Side-chain swaps in an antibody Fv modelled against a bacterial DUF2442 domain

The surface that the starting antibody covered on the DUF2442 domain-containing protein consisted mainly of a loop and the strands that follow it, with a smaller patch near the N-terminus. It mixed acidic side chains with a proline, a lysine, a tyrosine and a histidine. All structures and binding effects described here were computed, and however plausible, they are predictions that no measurement has checked.

Target sequence: MNTAFDNISIIEVSFPKDKIEVTLSDGRSVAVPLSWFPKLSQAPDKELHLFEISPKGYGIHWPKLDEDISIKSFI

Starting Fv: VH: EVQLVESGGGLVQPGGSLRLSCAASGFTFGDYWMSWVRQAPGKGLEWVSVIYTQGSTKYADSVKGRFTISRHNSKNTLYLQMNSLRAEDTAVYYCARNDFGSDVWGQGTTVTVSS VL: DIVMTQSPSFLSASVGDRVTITCRASQGVDIFYLAWYQQKPGKAPKLLIYAASSLQSGVPSRFSGSGSGTEFTLTISSLQPEDFATYYCQQHFSSPPWTFGQGTKLEIK

Co-folded model of the target and the binder:
Amino acid sequence: MNTAFDNISIIEVSFPKDKIEVTLSDGRSVAVPLSWFPKLSQAPDKELHLFEISPKGYGIHWPKLDEDISIKSFI
Amino acid sequence: EVQLVESGGGLVQPGGSLRLSCAASGFTFGDYWMSWVRQAPGKGLEWVSVIYTQGSTKYADSVKGRFTISRHNSKNTLYLQMNSLRAEDTAVYYCARNDFGSDVWGQGTTVTVSS
Amino acid sequence: DIVMTQSPSFLSASVGDRVTITCRASQGVDIFYLAWYQQKPGKAPKLLIYAASSLQSGVPSRFSGSGSGTEFTLTISSLQPEDFATYYCQQHFSSPPWTFGQGTKLEIK
């Protein structure tokens, strides 16, 4: 266990129309425009859904798109 | 106690092959990204490869096409298959558990590529 | 590739000194992908700082990290004899490949 901002992690990711939405471990859901991330907004839908949440939930990794997004983008 | 133990290093001629193993204990192996990092004698750290939990892999350009990272989750073991070895591959090879950076490291296993 | 350049490459300091090591990235690095490691001779590296400023469990509180964008620092507030080591910064952003700084060798005067 670490200090203050380590208490929040990404536990779920979804793609409502034109957005990326994360569910956080504190119960919040946060959605931001997909257009903030050009590689994601231009990606085929199948590649967009091929992601991995990091082991402690600090970020999201897309192997096929070579894109990483940290929890900072949502809080 | 979280522990990583590498094995399989040794002396090999250029063009040869070796397979490194890394035995993990004390944590849920399948939940973590795993990597190999090497250090040539007297030199700094060089990332070699990573394998993610769903099986995707990435490699440093210097080893791409020659090295293959793999994992066997039920055996708690990470592997590095090294083919077409070159003198510049001579190094101590560390396996590492990845989370926020590499939070657990093995003791390393030495690979020497020499005629 | 993101090139990580440390300064200084070599540092000599006295017990009790405040020591600062700088790591500069060739392009911006999100703080969650920046880590610092300590390596003593003949030993594996040890994680000190993760997410640019978070102290790894078991690491003394005299170590701290800061920075954002392209410039990051590791600080030892009161140098101890056991801090003699080489220090590496690392970015572990998945694209481009993960890269380490060249290292900073710290000697105790």

Numbering runs sequentially along each chain and follows no antibody scheme. Antibody residues carry the prefix VH or VL, and residues without a prefix belong to the target. In the starting model, VH W33 lay against S54, P55 and H61 and hydrogen-bonded to E52, as did VH T53 and VH Q54. VH K58 formed a salt bridge with D66, and CDR-H3 met K56 and Y58. The light chain reached Y58, D68, S70 and the N-terminal patch. Each design was made from the current lead, initially this Fv, and compared with it.

The first design carried VH N98Y in CDR-H3, and its predicted affinity fell far below that of the current lead. The asparagine had only grazed P55, and the tyrosine variant gave no reliable model of the complex. A large ring may have been hard to accommodate in these surroundings, but no contacts were available to confirm this.

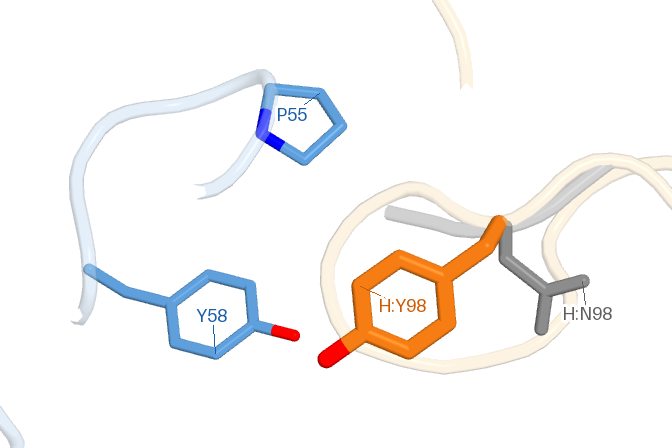
VH N98Y near target P55 and Y58, with the variant laid onto the earlier pose, the old side chain in gray, the new one in orange and target residues in blue. Only one of the repeated predictions is pictured each time, with dashes for its possible hydrogen bonds; the text follows the consensus of the predictions, so the two can differ.

When VH Q54H was made in CDR-H2, predicted recognition of the target deteriorated sharply. The glutamine had rested against E52, with a backbone hydrogen bond to that residue. With histidine, the antibody could not be placed on the target with confidence. Histidine is shorter and stiffer than glutamine, but the reason for so large a loss remained unclear.

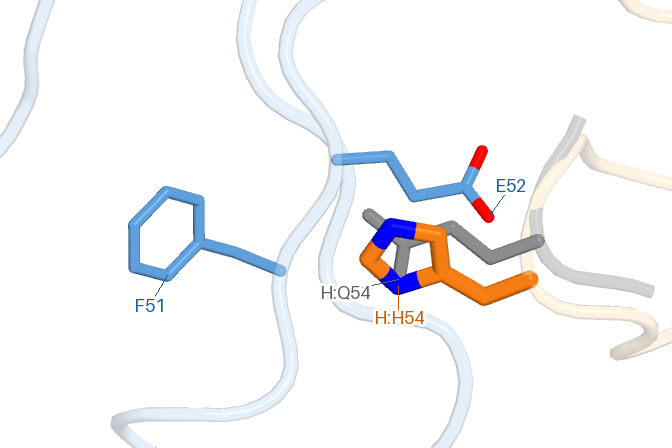
VH Q54H beside target F51 and E52.

The modelled interaction between the target and the VL S53I variant was essentially unaffected. Neither serine nor isoleucine at this CDR-L2 position made a lasting contact, so the added hydrophobic surface had no evident partner. Elsewhere, VH F100 lost its packing against K56. The lead stayed as it was.

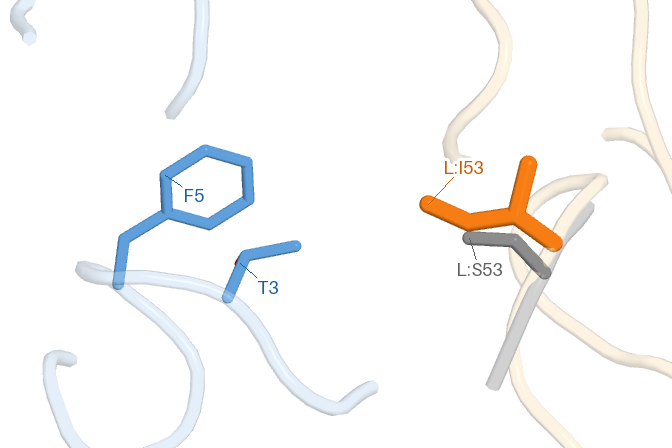
VL S53I with target T3 and F5.

As a result of VL Y33R and VL S94Y together, much of the predicted affinity was lost. VL Y33 in CDR-L1 had packed against Y58, D68 and S70, while VL S94 in CDR-L3 had only brushed D68. The variant yielded no dependable binding geometry. One swap replaced a packed ring with a flexible cation and the other added considerable bulk, so either or both could have been responsible.

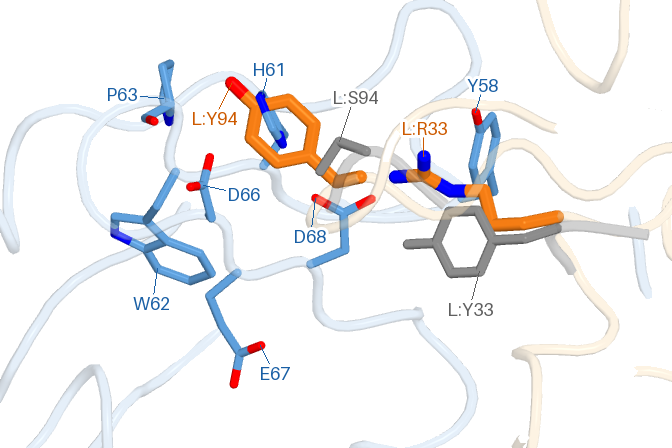
VL Y33R and VL S94Y laid onto the earlier pose, with target residues including Y58, H61, D66 and D68.

With VH D99A in CDR-H3, predicted affinity stayed about level with the current lead. The aspartate had formed a salt bridge with K56 and a hydrogen bond to its backbone. Alanine gave up both but kept the packing on K56 and the backbone hydrogen bond to Y58, and VL F32 gained contact with K72. The salt bridge therefore appeared to contribute little overall, as is common for ion pairs that compete with water. The swap was not kept.

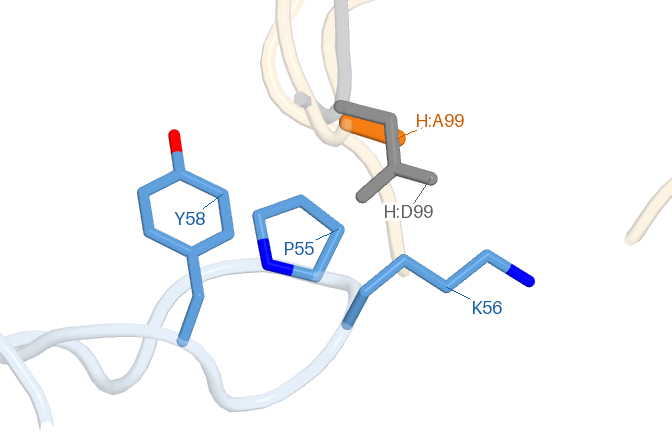
VH D99A with target P55, K56 and Y58.

Once VH N98D and VH D99E were combined, recognition of the target was predicted to deteriorate. The slight contact of VH N98 with P55 and the bonds from VH D99 to K56 and Y58 gave way to an uncertain placement of the antibody. Adjacent carboxylates may have been costly to bury or may have disturbed CDR-H3, although the two swaps could not be judged separately.

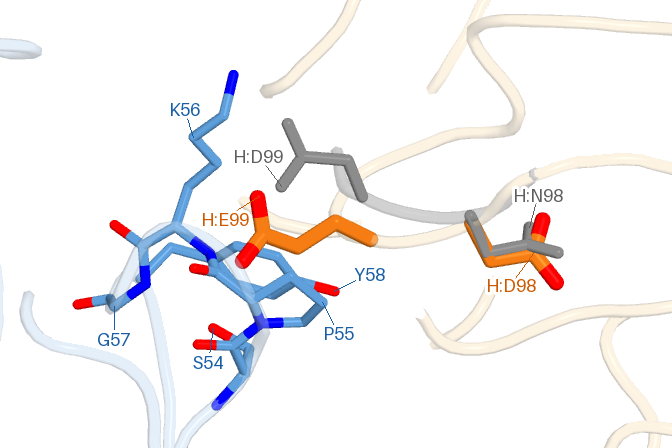
VH N98D and VH D99E laid onto the earlier pose, along the target stretch from S54 to Y58.

The computed interaction with the VH W33Y variant suffered badly. This CDR-H1 tryptophan had both hydrogen-bonded to E52 and covered S54, P55 and H61, and no credible complex was obtained with tyrosine. Tyrosine is also aromatic and can donate a hydrogen bond, but it has a smaller face and a differently placed donor. The site probably depended on the particular shape of the indole.

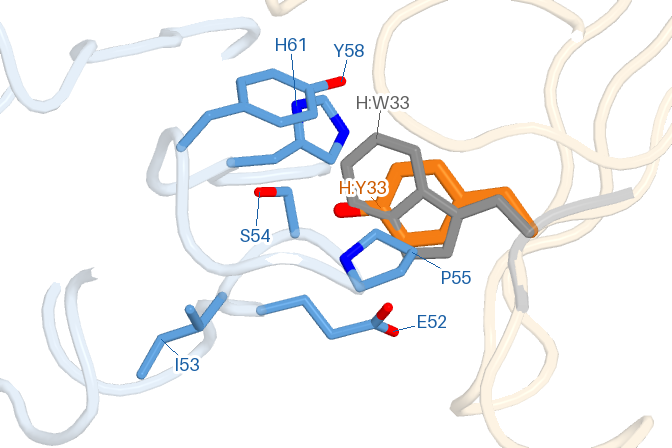
VH W33Y laid onto the earlier pose, among target residues including E52, S54, P55 and H61.

Following VL Y33L, predicted affinity was neither appreciably gained nor lost. Leucine kept the tyrosine's contact with S70 but did not reach Y58 or D68. VH F100 picked up S54 and G59 while releasing K56, and VH S56 gained a hydrogen bond to H61. VH K58 lost its bond to the P63 backbone, and VL F32 left Y58. These gains and losses may have balanced, suggesting that the ring was dispensable here. The lead was unchanged.

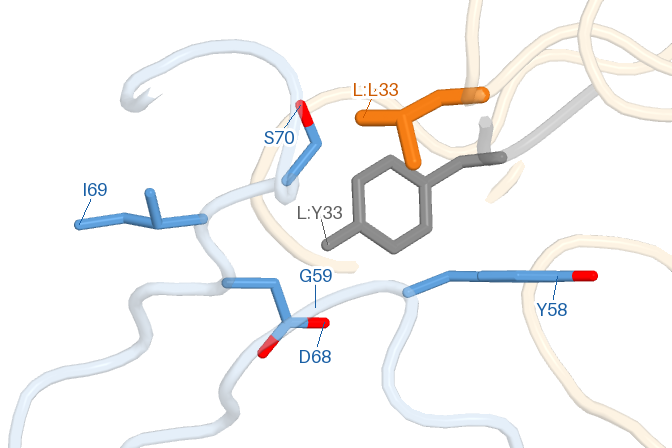
VL Y33L with target Y58, G59, D68, I69 and S70.

For VH Q54H paired with VH F100R, predicted affinity was roughly retained. The histidine preserved the glutamine's contacts with E52 and added a further hydrogen bond to it, along with packing on P63. In CDR-H3, the arginine stayed against Y58 and exchanged the phenylalanine's K56 contact for a salt bridge with D6. Because VH Q54H alone had fared so poorly, its effect evidently depended on the rest of the sequence. Neither swap was carried forward.

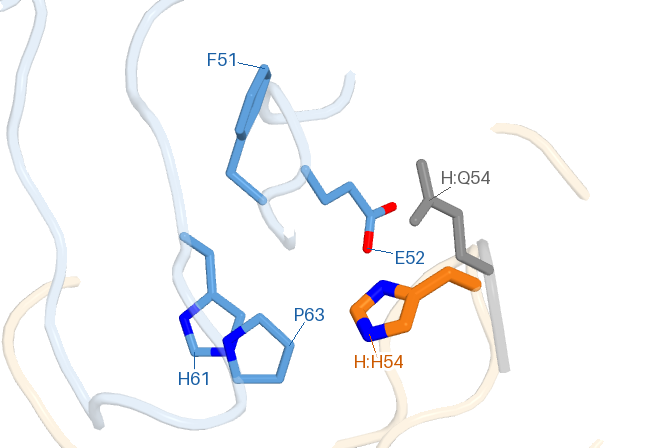
VH Q54H with target F51, E52, H61 and P63.

When VL A51F was introduced in CDR-L2, modelled recognition deteriorated. The alanine had made no persistent contact with the target, and the phenylalanine variant did not settle into a trustworthy arrangement. The contacts offered no explanation, although a bulky ring could have crowded the neighbouring light-chain residues.

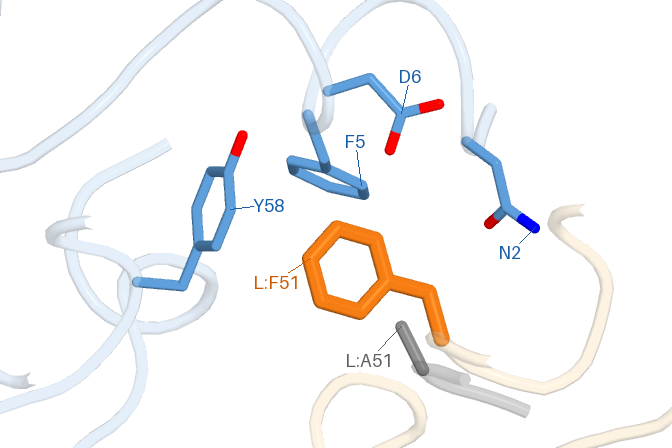
VL A51F with target N2, F5, D6 and Y58.

The predicted interaction between the target and the VL D30W variant suffered. The CDR-L1 aspartate had hydrogen-bonded to S70, whereas the binding mode with tryptophan was unresolved. A large, mostly nonpolar side chain may have been a poor match for this polar edge of the site.

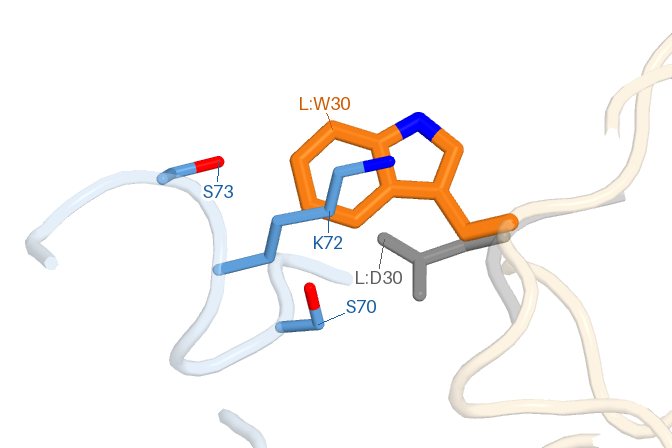
VL D30W laid onto the earlier pose, near target S70, K72 and S73.

As a result of VH N98Y together with VL Y50R, a large amount of predicted affinity was gained. VH Y98 only grazed P55, as the asparagine had. VL Y50, a framework residue next to CDR-L2, had packed against and hydrogen-bonded to N2 and D6; the arginine instead lay against Y58, where a cation can interact favorably with an aromatic face. VH D99 also gained packing on Y58, and VH S56 bonded to H61. VH D99 and VH F100 stopped packing on K56, VH K58 lost its bond to the P63 backbone, and VH R97 came close to the like-charged K56.

The contacts thus seemed to regroup around Y58. VH N98Y alone had been strongly unfavorable and VL Y50R was never tried alone, so the gain could be assigned only to the pair. This design became the current lead.

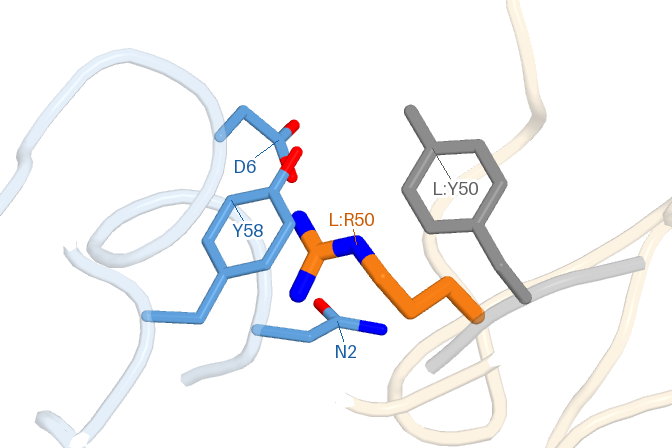
VL Y50R with target N2, D6 and Y58.

With VH Y32R in CDR-H1 and VH Y52F in CDR-H2, predicted affinity diminished relative to the new lead. Arginine still packed on P55, and phenylalanine on H61. VH D99 regained contact with K56, while VH R97 moved away from that lysine and VH D103 lost a salt bridge to it. An extra positive charge near K56 or the missing tyrosine hydroxyl may have been costly, but the contacts did not distinguish these possibilities.

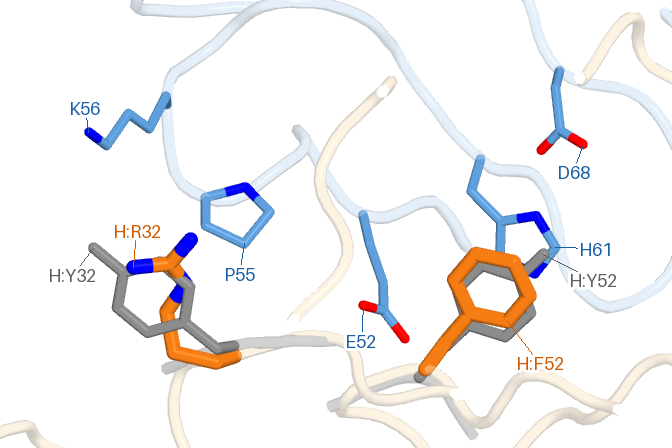
VH Y32R and VH Y52F with target E52, P55, K56, H61 and D68.

When VH F100R was made by itself in the current lead, predicted recognition deteriorated severely. The phenylalanine now packed on S54, Y58 and G59, whereas arginine kept only Y58 and again reached D6. Hydrogen bonds from VH S56 to H61 and from VH D99 to S54 disappeared. Contacts returned between VH K58 and P63, VL D30 and S70, and VL S95 and D66, all features of the starting model. Arginine had been tolerated earlier alongside VH Q54H, so the ring probably mattered more in this lead, where it covered S54 and G59.

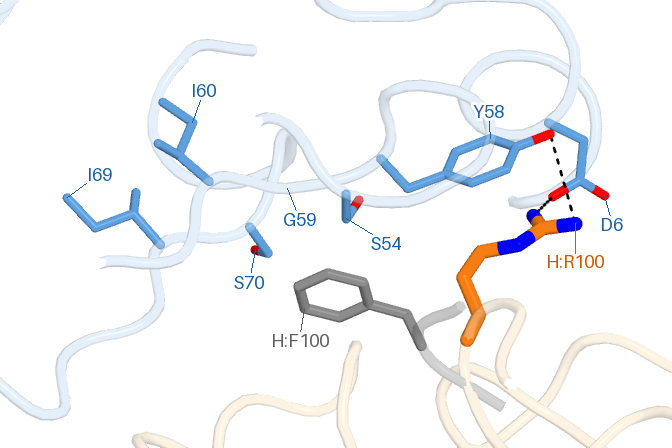
VH F100R among target residues including D6, S54, Y58 and G59.

The modelled interaction between the target and the VH D99S variant benefited. The aspartate had hydrogen-bonded to S54 and the K56 backbone and packed on P55 and Y58. Serine kept only the Y58 contact, and the antibody shifted on the target. VH D31 came to rest on P55 and K56, VH Y32 moved from P55 to K56, VH W33 left P55, and VH S56 left P63. A small, neutral residue may have allowed a better overall fit, consistent with the earlier tolerance of alanine. This design became the current lead.

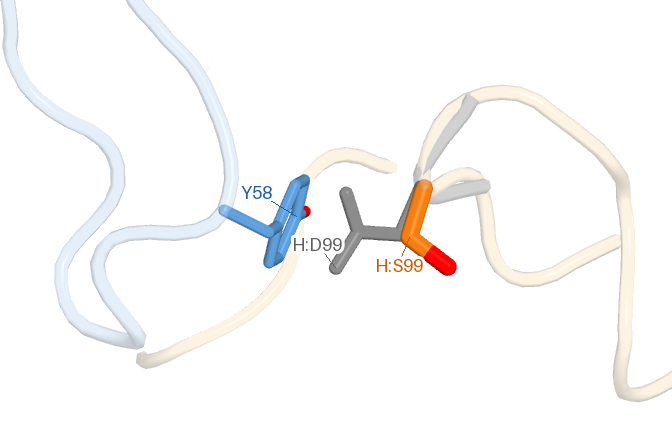
VH D99S beside target Y58, with the old binder laid onto the new pose.

As a result of VL S53I in this lead, predicted affinity was gained, and the swap was kept. As before, neither side chain touched the target consistently. The contacts did not explain why a previously neutral swap now helped, though an indirect effect on CDR-L2 was possible.

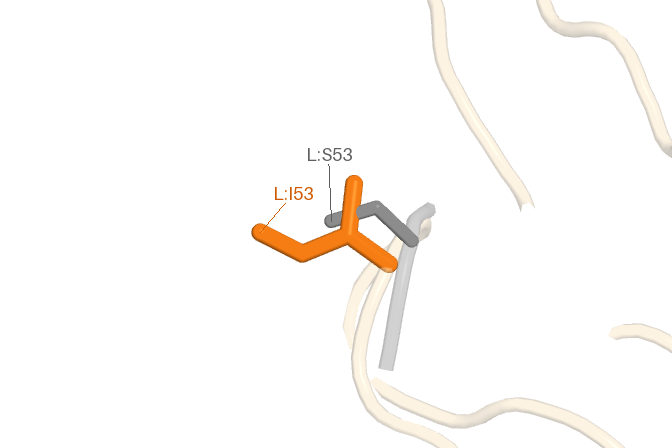
VL S53I, with no target residue close enough to be drawn.

The best design overall contained VH N98Y, VH D99S, VL Y50R and VL S53I. It was predicted to bind far better than the starting Fv, and its interface was modelled with confidence.

Best design: VH: EVQLVESGGGLVQPGGSLRLSCAASGFTFGDYWMSWVRQAPGKGLEWVSVIYTQGSTKYADSVKGRFTISRHNSKNTLYLQMNSLRAEDTAVYYCARYSFGSDVWGQGTTVTVSS VL: DIVMTQSPSFLSASVGDRVTITCRASQGVDIFYLAWYQQKPGKAPKLLIRAAISLQSGVPSRFSGSGSGTEFTLTISSLQPEDFATYYCQQHFSSPPWTFGQGTKLEIK

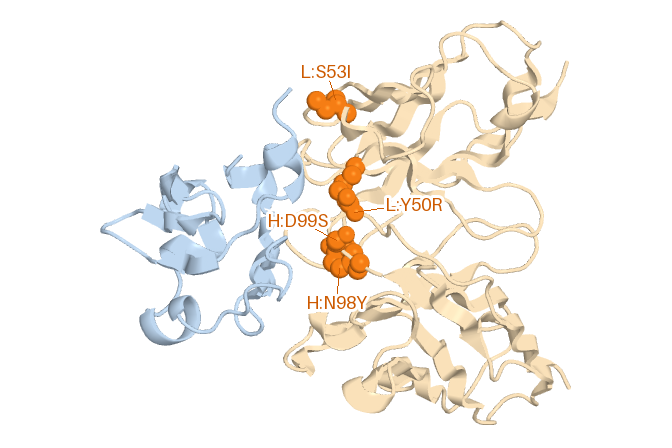
The whole final complex, with the target in pale blue, the antibody in pale orange and the side chains that differ from the start as orange spheres.

Taken together, the predictions favored aromatic cover over Y58 and the strands beside it. Tryptophan was preferred at VH 33, where it finally spanned S54 and Y58 through H61 while bonding to E52. Phenylalanine was preferred at VH 100, where it covered Y58, G59 and D68 through S70. Polar partners surrounded this core: VH T53 and VH Q54 for E52, VH S56 for H61, VH Y52 for D68, VH D31 for K56 and VH K58 for D66. VL Y33 bonded to S70 and S73, VL S94 to E67 and D68, and VL S95 to K39. Most of these polar positions were not varied individually.

The predictions also favored a small, neutral residue at VH 99, tyrosine at VH 98 when accompanied by arginine at VL 50, and isoleucine at VL 53 in the improved background, although those two light-chain residues made no steady contact in the final model. They disfavored shrinking VH W33, placing adjacent acids at VH 98 and VH 99, adding large rings at VL 30 or VL 51, and trading the packing of VH F100 for a salt bridge to D6.